The surface this binder covers is a patch of helix ends and loops with two neighboring phenylalanines at its center. Prolines and other greasy side chains surround them, and charged residues, both acidic and basic, sit among them. A good partner has to bury the greasy part while answering the charges.

The target is a DUF5071 domain-containing protein from Lysinibacillus telephonicus, and the sequence shown may be only one domain of it. The binder is an antibody Fv, a heavy and a light variable domain. Everything here, structures and outcomes alike, is computed, and no experiment has checked any of it.

Target sequence: MKYILRKQFEEKHMIEAEKILNHLTLTSDNAEPHLLQLFQLLKDGKISLTNQIAEVMLRFPTEITPFLFDVFGNLEESVDLKAACLQLLVPNVPFFVKIALEDELQRIANNPTEEEKGINLDKKAHEVLNGFI

Starting design: VH: DVQLQESGPSLVKPSQTLSLTCSVTGDSMRGGIWSWIRKFPGNRLEYMGYVRSNGSTFYNPSLKSRISITRDTSKNQYYLDLNSVTTEDTATYYCANLFKIYWGQGTLVTVSA VL: DIVLTQSPATLSVTPGNSVSLSCRASQSVNRNLHWYQQKSHESPRLLIKYAEIRASGIPSRFRGRGRGTRFRLSINSVETEDFGMYFCQQLRSALTTFGGGTKLEIK

Here is the predicted structure of the unmutated complex.
């Protein structure tokens, strides 16, 4: 019973995400509303940030900046989402986006929450900050 | 929408300080990164540096000893000071926001005795 | 410093023909490269952002491609209004840099 309901839940959100990704891959027109839908799916934990999703998001580095702010600035945000953003998005965005995130990355690096420290997010943040140039 | 406008003298003598103002309208400077760029005769573009709304700066190493970029967020303005100019500093000077991709109209500054 | 090398320096074309402009980076900039057009006495006009995305209001005859160190700007069926200077800019590093430009002129 739980397995069947969880599978239907995952399939629904994967279908929604695939529609969004197809639009963003085919055109840059009206990207922002579709990006906002994608951000909500990620923040709600309905889909995971994969390499495929990150590659599409990196076509729009300026437009994803508010999402990155929300993720790193929210102490209650999933540390798995924070880690995926640090690994897949932040190293590949332009310098001006990196510098906009610098204060929150410094907070994670130097003053992590217990959950963040538990997955070595402070060490990941240090690595990302050291790669700025 | 957003406009950036350079103002200041069009003629500066060698060894003096070139001082320019960028006035920003239609957007707040708070939370932004604000740049100066110049174009020399012969169409070479040079990034000079930026100031952030919190006052922190970055300067092109080639200009580091001579350049100062400052801001006044209450006036929605930021400034360029370039010390000890020579004729080789003759250029069109632009203010710009390169995150949102806005450029001022540019102001030609000639350095001549 | 990340050096951008644009080629050719000058490109002469008859209106209606197509052209391709090159920008090569001394090290990878990923997709962090813009293309600008600048006409005499005007500010740079953003054409292509982040290698491949046309800026708002830019005609579809302008197309950017590339990733890493090699980038191209294509202009299909050049119009008389397209003549002027073209610059690439990398935004990977704090010291953002520009290419030396390509002058597009009427043949």
């Amino acid at each position: 019973m739980k397995y069947i309901l969880r599978k239907q839940f995952e399939e629904k959100h994967m279908i929604e995400a695939e529609k969004i990704l197809n639009h963003l891959t085919l055109t840059s027109d009206n990207a922002e509303p579709h990006l906002l839908q994608l951000f909500q799916l990620l923040k709600d934990g309905k889909i995971s940030l994969t390499n495929q999703i990150a590659e599409v998001m990196l076509r729009f580095p300026t437009e994803i900046t508010p999402f990155l702010f929300d993720v790193f600035g929210n102490l209650e945000e999933s540390v798995d989402l924070k880690a995926a953003c640090l690994q897949l998005l932040v190293p590949n965005v332009p310098f001006f986006v990196k510098i906009a995130l610098e204060d929150e990355l410094q907070r994670i690096a130097n003053n992590p929450t217990e959950e963040e420290k538990g997955i070595n997010l402070d060490k990941k943040a240090h690595e990302v900050l050291n790669g700025f140039i | 929408d957003v406009q950036l406008q350079e103002s200041g003298p069009s003629l500066v003598k060698p060894s003096q300080t070139l001082s320019l103002t960028c006035s920003v309208t239609g957007d707040s400077m708070r939370g932004g990164i604000w740049s100066w760029i110049r174009k020399f005769p012969g169409n070479r573009l040079e990034y000079m540096g930026y100031v952030r709304s919190n006052g922190s700066t970055f300067y092109n190493p080639s200009l580091k000893s001579r350049i100062s970029i400052t801001r006044d967020t209450s006036k929605n303005q930021y400034y360029l000071d370039l010390n000890s100019v020579t004729t080789e500093d003759t250029a069109t000077y632009y203010c710009a926001n390169l995150f949102k991709i806005y450029w001022g109209q540019g102001t030609l500054v000639t350095v001549s005795a | 410093d990340i050096v951008l090398t644009q080629s050719p320096a000058t490109l002469s074309v008859t209106p209606g023909n197509s052209v391709s402009l090159s920008c090569r980076a001394s090290q990878s900039v990923n997709r962090n490269l813009h293309w600008y057009q600048q006409k005499s006495h005007e500010s740079p006009r953003l054409l292509i952002k982040y290698a491949e995305i046309r800026a708002s209001g830019i005609p579809s005859r302008f197309r950017g491609r590339g990733r890493g160190t090699r980038f191209r700007l294509s202009i299909n069926s050049v119009e008389t209004e397209d003549f002027g200077m073209y610059f690439c800019q990398q935004l990977r590093s704090a010291l953002t840099t520009f290419g030396g430009g390509t002058k597009l002129e009427i043949k």

Residues are numbered sequentially along each chain as shown, not by an antibody scheme.

In the starting model, the heavy chain covers target F95 and F96 with I33, Y50, L98 and F99, while heavy R52 reaches I99 and pairs with the acidic E102. On the light chain, R31 and R67 both form salt bridges with target E55, Y50 and N32 lie against P94, I53 meets S28, and L91 forms a backbone-to-backbone hydrogen bond with F95. Each design below changes one or two residues of the running best, which for now is this start.

The first design is heavy F99W/light T96A. It is predicted to be strongly harmful, so the running best stays put. Heavy F99, in CDR-H3, sits against target T62, T65, F96 and V97, and light T96, in CDR-L3, only grazes F96. The variant gets no reliable modelled pose, so there are no new contacts to read. One possible reason is size: tryptophan is larger than phenylalanine and may not fit a space already filled. The pair was tested together, so the blame can't be divided.

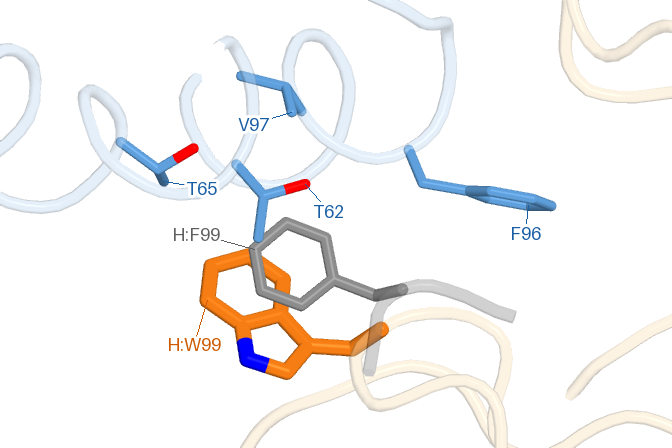
Heavy F99W, with the old side chain in gray, the new one in orange and target residues T62, T65, F96 and V97 in blue, the variant laid onto the earlier design's pose. Here and below, any dashes link polar atoms that lie close in one sampled model; a bond that most other predictions lack is treated as absent in the text.

Now the light chain alone: N32Q/L91P. This pair is predicted to be harmful, and neither substitution is kept. Light Q32, in CDR-L1, still touches target P94 and adds a side-chain hydrogen bond to the backbone of N92. Light P91, in CDR-L3, keeps the backbone bond with F95 but trades leucine's contact with F96 for one with P94. The extra hydrogen bond evidently doesn't rescue the pair. Proline's rigid backbone may be part of the cost.

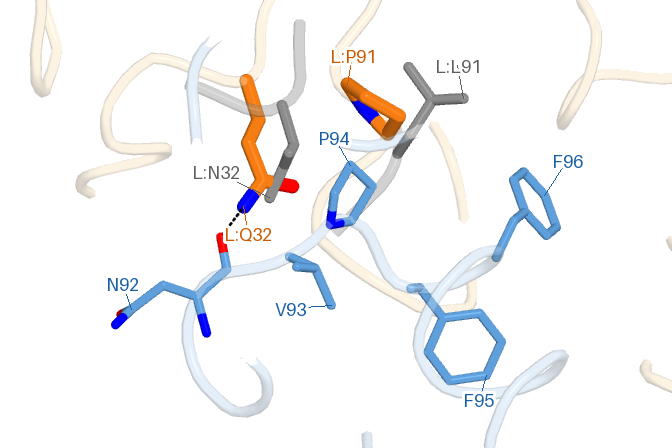
Light N32Q and L91P beside target residues N92, V93, P94, F95 and F96.

The next design is heavy Y50W/light N30R, and the prediction is that it is very harmful. The running best is still the start. Heavy Y50, in CDR-H2, lies on target F95 and F96, whereas W50 ends up against A100. Light N30 sits at the edge near P91 and N92, and R30 finds no lasting partner. The whole modelled pose moves: heavy I33 and R52 leave I99 for F69, and light R31 loses its salt bridge with E55. Tryptophan's extra bulk may be what pushes the heavy chain off the phenylalanines, though R30 came along too.

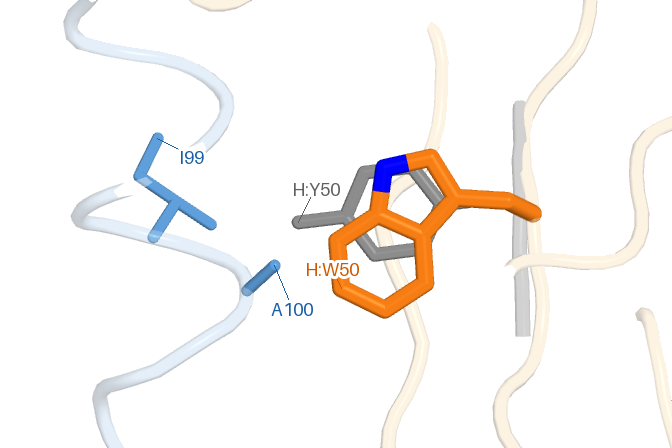
Heavy Y50W near target residues I99 and A100, with the old binder laid onto the new pose.

Heavy R52W stands alone, which makes it easier to read. It is predicted to be severely harmful, and R52 stays. In the running best, this CDR-H2 arginine packs on target I99, hydrogen-bonds to its backbone and forms a salt bridge with E102. The tryptophan version has no trustworthy modelled pose. A likely reason is charge: tryptophan can cover a greasy neighbor but cannot pair with an acid.

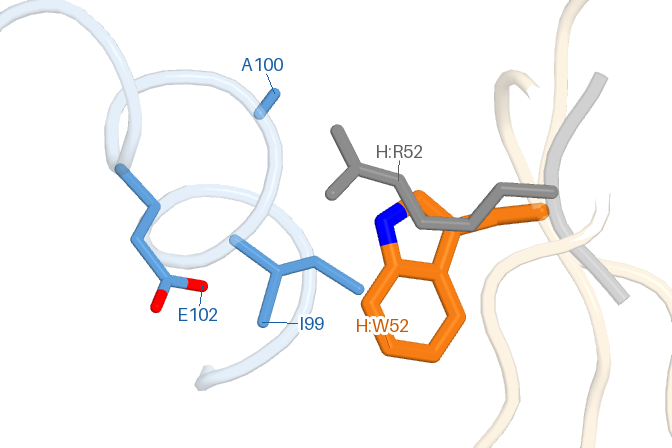
Heavy R52W with target residues I99, A100 and E102.

Another single substitution, light S93D, is also predicted to be strongly harmful, and the serine remains. Light S93, in CDR-L3, makes only marginal contact with target F95 and I133. With aspartate there, the model no longer places the binder with any confidence. Putting a negative charge beside two greasy side chains, with no basic partner seen for it, is a plausible cause. A position with little contact can still be sensitive.

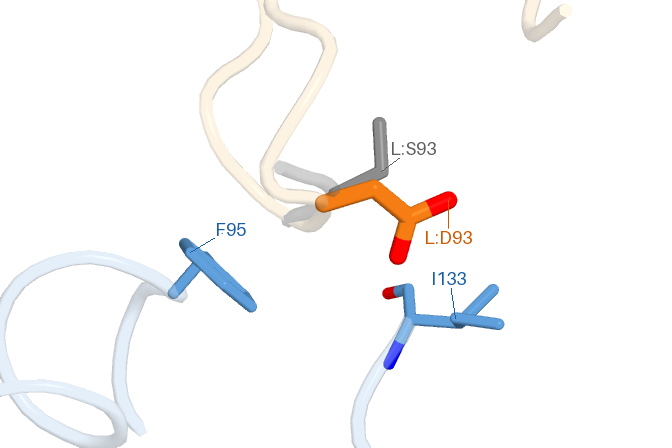
Light S93D at target residues F95 and I133, the variant laid onto the earlier design's pose.

Light N32L/I53Y comes next. By prediction it is highly harmful, and the running best doesn't change. Light N32 rests on target P94, and light I53, in CDR-L2, rests on S28. Both replacements should be able to make contacts of that kind, yet the modelled pose is unreliable. Tyrosine's larger size next to S28 may be a problem, but with two changes and no dependable contacts, that remains a guess.

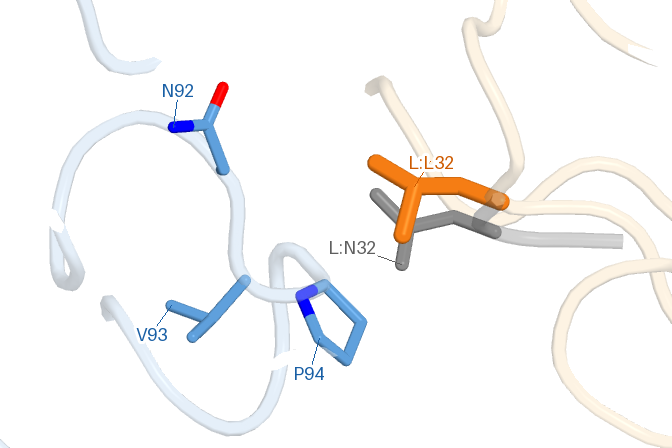
Light N32L near target residues N92, V93 and P94, the variant laid onto the earlier design's pose.

Heavy R52M/light R31K touches two charged contacts at once. It is predicted to be deeply harmful, so both arginines stay. Heavy R52 serves I99 and E102, as before, and light R31 pairs with target E55. No confident placement survives the change. Lysine keeps its positive charge, but methionine has none to offer E102, which may be the larger loss. The pairing means that can't be shown here.

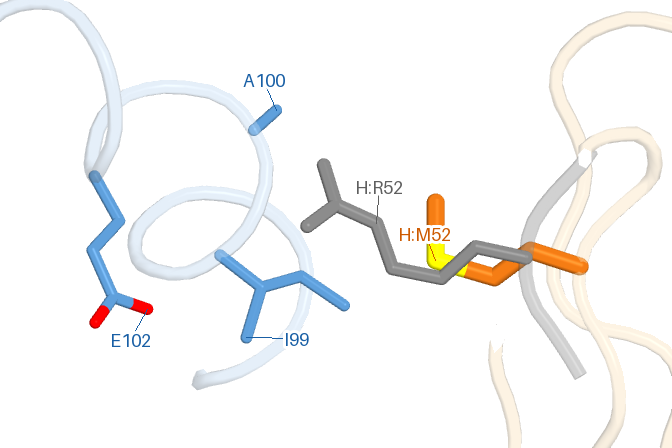
Heavy R52M with target residues I99, A100 and E102.

Light N30S/R31Y replaces two neighbors in CDR-L1. This one is predicted to be helpful, and both substitutions carry forward into the running best. Light S30 now packs on target N92. Light Y31 gives up the salt bridge with E55 but keeps a hydrogen bond to it, and also covers L58 and R59. Nearby, light E52 gains a salt bridge with R59, and light R92 a hydrogen bond to the backbone of P91. Light Y50 pays for some of this, losing T62 and P94 while gaining R59. The aromatic ring at 31 offers a broad face to L58 and R59, a reasonable explanation, though S30 may contribute.

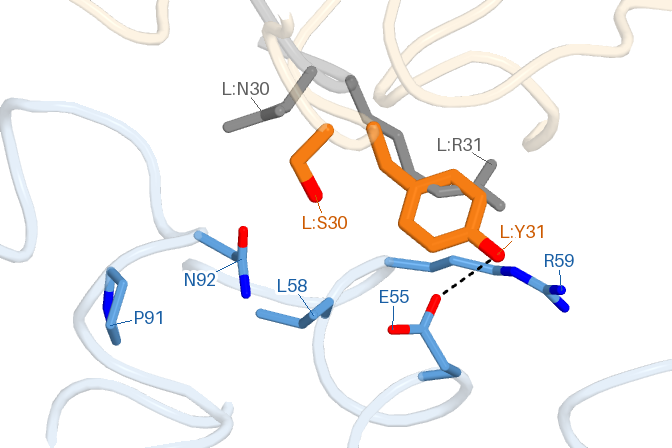
Light R31Y and N30S around target residues E55, L58, R59, P91 and N92.

Back to CDR-H3 with heavy L98S/F99E. The pair is predicted to be helpful, and both changes join the running best. By this stage heavy L98 has no lasting target contact, and S98 has none either. Heavy F99 packs on target F96, and E99 does too. On the light chain, R92 moves from the backbone of P91 to pack on I133, and A94 gains a backbone-to-backbone bond with I133. Polar side chains may simply suit a loop that is only partly buried, but the direct contacts hardly change, so they don't really explain the gain.

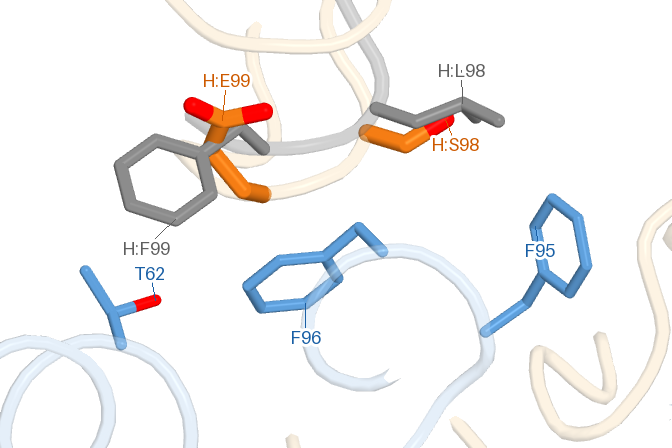
Heavy F99E and L98S near target residues T62, F95 and F96.

A single substitution follows in CDR-L3: light R92F. It is predicted to be helpful, and F92 enters the running best. The arginine sits on target I133 with its positive charge close to K98, another positive charge. Phenylalanine keeps I133 and adds N92. Removing that like-charge clash while offering a greasy ring to I133 is the likely reason, and since nothing else changes, the credit belongs to this position.

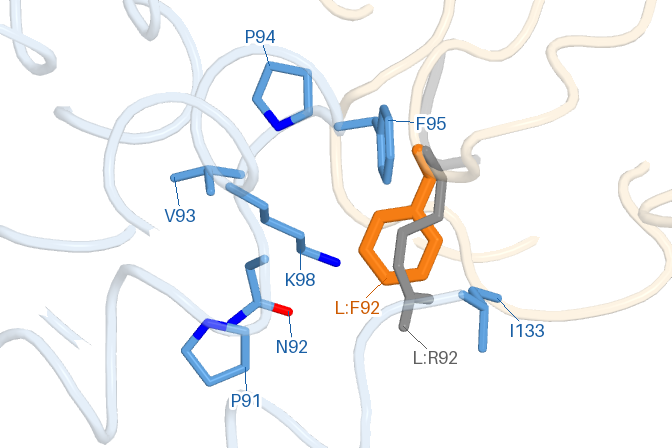
Light R92F among target residues P91, N92, V93, P94, F95, K98 and I133.

Heavy E99S/light Y31K revisits two positions that have already changed. The design is predicted to be extremely harmful, and E99 and Y31 both stay. Heavy E99 packs on target F96, while light Y31 hydrogen-bonds to E55 and lies on E55, L58 and R59. With both replaced, the modelled pose is no longer dependable. Lysine could still answer E55's charge, but it has no aromatic ring to spread over L58 and R59. How much the serine adds is unknown.

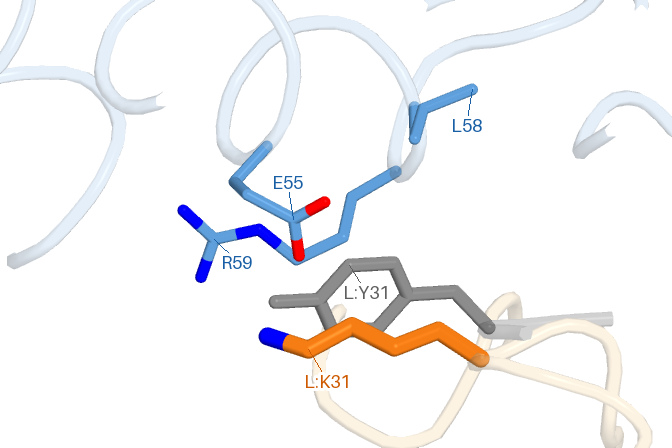
Light Y31K at target residues E55, L58 and R59, the variant laid onto the earlier design's pose.

Consider heavy I33V/light Y31I, two branched aliphatic replacements. They are predicted to be harmful together, and neither is adopted. Heavy I33, in CDR-H1, spans target F95, F96 and I99, but V33 reaches only F95. Light I31 still covers L58 and R59 but drops E55. Heavy S98 and light L91 pick up F95, while light A94 lets go of it and light I53 loses S28 and F60. Valine is smaller, and isoleucine's side chain can't hydrogen-bond, so each may cost something.

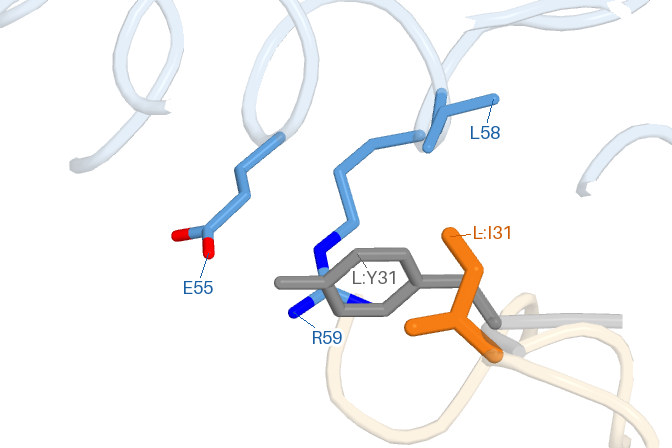
Light Y31I with target residues E55, L58 and R59.

Light L91S/A94P changes two positions in CDR-L3. It is predicted to be harmful, leaving the running best as it was. Light S91 keeps the backbone bond with target F95. Light P94 still packs on F95 but loses its backbone bond with I133, and F92 and S93 lose their contacts with I133 as well. Proline's constrained backbone may be what loosens this end of the loop, though the serine could share the fault.

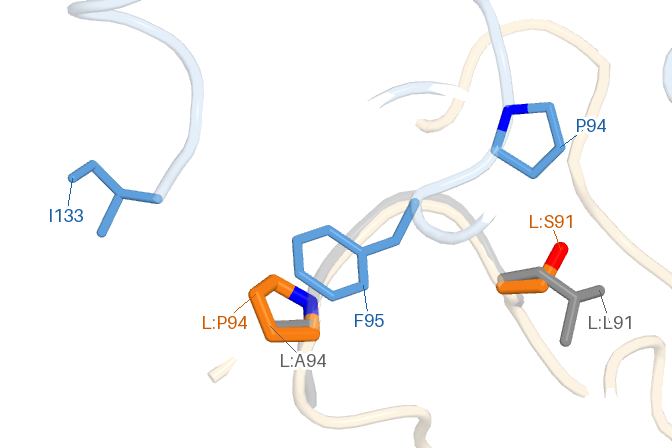
Light A94P and L91S beside target residues P94, F95 and I133.

Light Y31W/E52H tries another aromatic at 31 and changes its CDR-L2 neighbor. The result is predicted to be harmful, and Y31 and E52 are retained. Light W31 still packs on target L58 and R59 but has no contact with E55. Light H52 packs on R59 and hydrogen-bonds to its backbone, but the salt bridge is gone. Light Y50 and I53 also come away from R59, and I53 leaves S28. Losing glutamate's negative charge opposite an arginine is a sensible suspect, with W31 a possible accomplice.

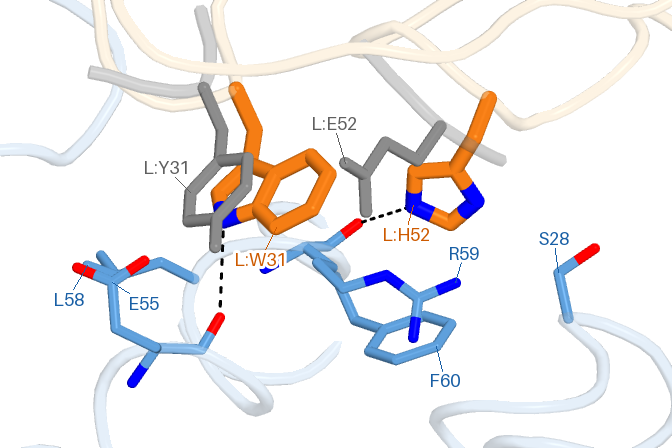
Light Y31W and E52H around target residues S28, E55, L58, R59 and F60.

Heavy R52Y/light F92Y places a tyrosine on each chain. It too is predicted to be harmful, and the running best keeps R52 and F92. In this running best, heavy R52 packs only on target I99, and Y52 does the same. Light Y92 holds I133 and gains a hydrogen bond to the backbone of P91, but loses N92. Heavy Y50 gains I99 as I33 loses it, and light L91 gains F95. Contacts come and go in roughly equal measure, so they don't explain the result.

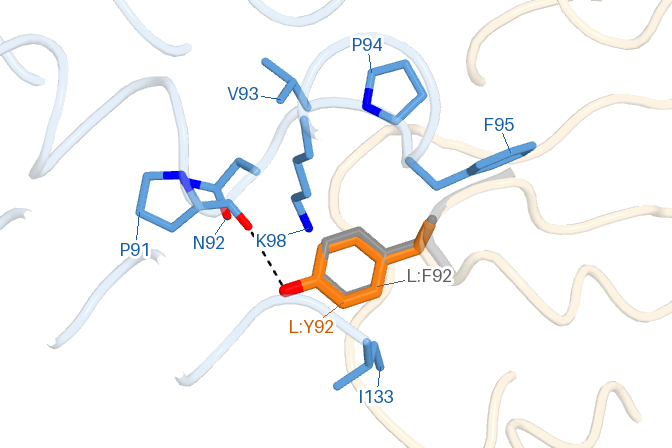
Light F92Y among target residues P91, N92, V93, P94, F95, K98 and I133.

Then there is heavy I33W/light L91Y, with a large aromatic on each chain. It is predicted to be profoundly harmful, and both original residues stay. Heavy W33 still touches target F95, F96 and I99, the same three as isoleucine. Light Y91 loses the backbone bond with F95 and packs on F96 instead. Light F92 takes up a backbone bond with F95 and reaches V93, while heavy R52 loses I99. Too much bulk in a filled center is one plausible reading, but the model can't say which ring does the damage.

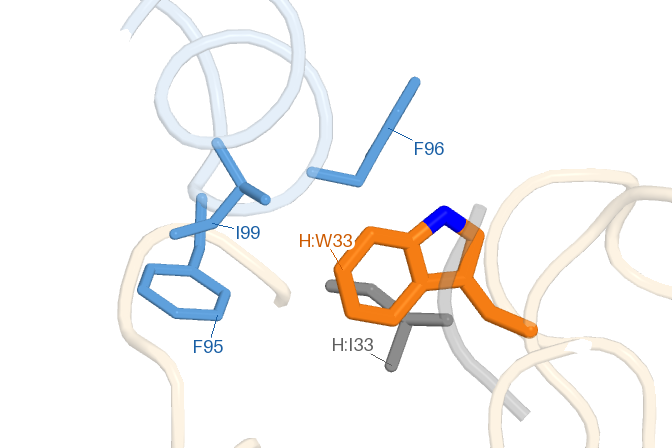
Heavy I33W with target residues F95, F96 and I99.

That leaves the design with light N30S/R31Y, heavy L98S/F99E and light R92F as the overall best, and it is predicted to be far better than the start.

Final design: VH: DVQLQESGPSLVKPSQTLSLTCSVTGDSMRGGIWSWIRKFPGNRLEYMGYVRSNGSTFYNPSLKSRISITRDTSKNQYYLDLNSVTTEDTATYYCANSEKIYWGQGTLVTVSA VL: DIVLTQSPATLSVTPGNSVSLSCRASQSVSYNLHWYQQKSHESPRLLIKYAEIRASGIPSRFRGRGRGTRFRLSINSVETEDFGMYFCQQLFSALTTFGGGTKLEIK

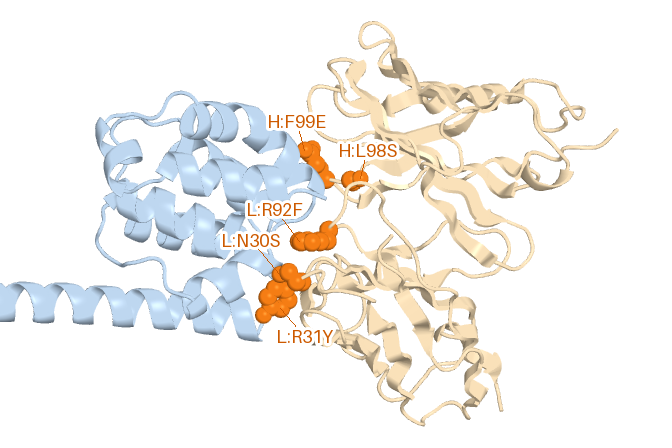
The whole final complex, with the target in pale blue, the binder in pale orange and the side chains that differ from the start as orange spheres.

So what does this target want from a binder, as far as the predictions go? Around F95, F96 and I99, they favor medium-sized greasy contact from heavy I33 and an aromatic at heavy Y50. Valine and tryptophan at 33, and tryptophan at 50, all fare worse, though always with a second change alongside. Heavy 52 favors arginine. Tryptophan fails there on its own, and methionine and tyrosine fail in pairs.

At E55, L58 and R59, the predictions favor a side chain that is both aromatic and able to hydrogen-bond, which is light Y31. Lysine, isoleucine and tryptophan all do worse, again in company. An acid at light 52 suits R59.

Near K98 and I133, light 92 favors an uncharged aromatic over arginine, the clearest single gain. Next to it, light 93 should stay small and uncharged, since aspartate alone was costly in the starting design. Light L91 is best left alone: proline and serine kept its backbone bond with F95 and their designs still lost ground, so that bond isn't enough by itself. Proline at light 94 is also best avoided, with the same doubt about its partner. In CDR-H3, S98 and E99 are favored as a pair, for reasons the contacts leave open.

The broad advice is to fill the greasy center without overfilling it, match charges at R59 and E102, and keep positive charge away from K98.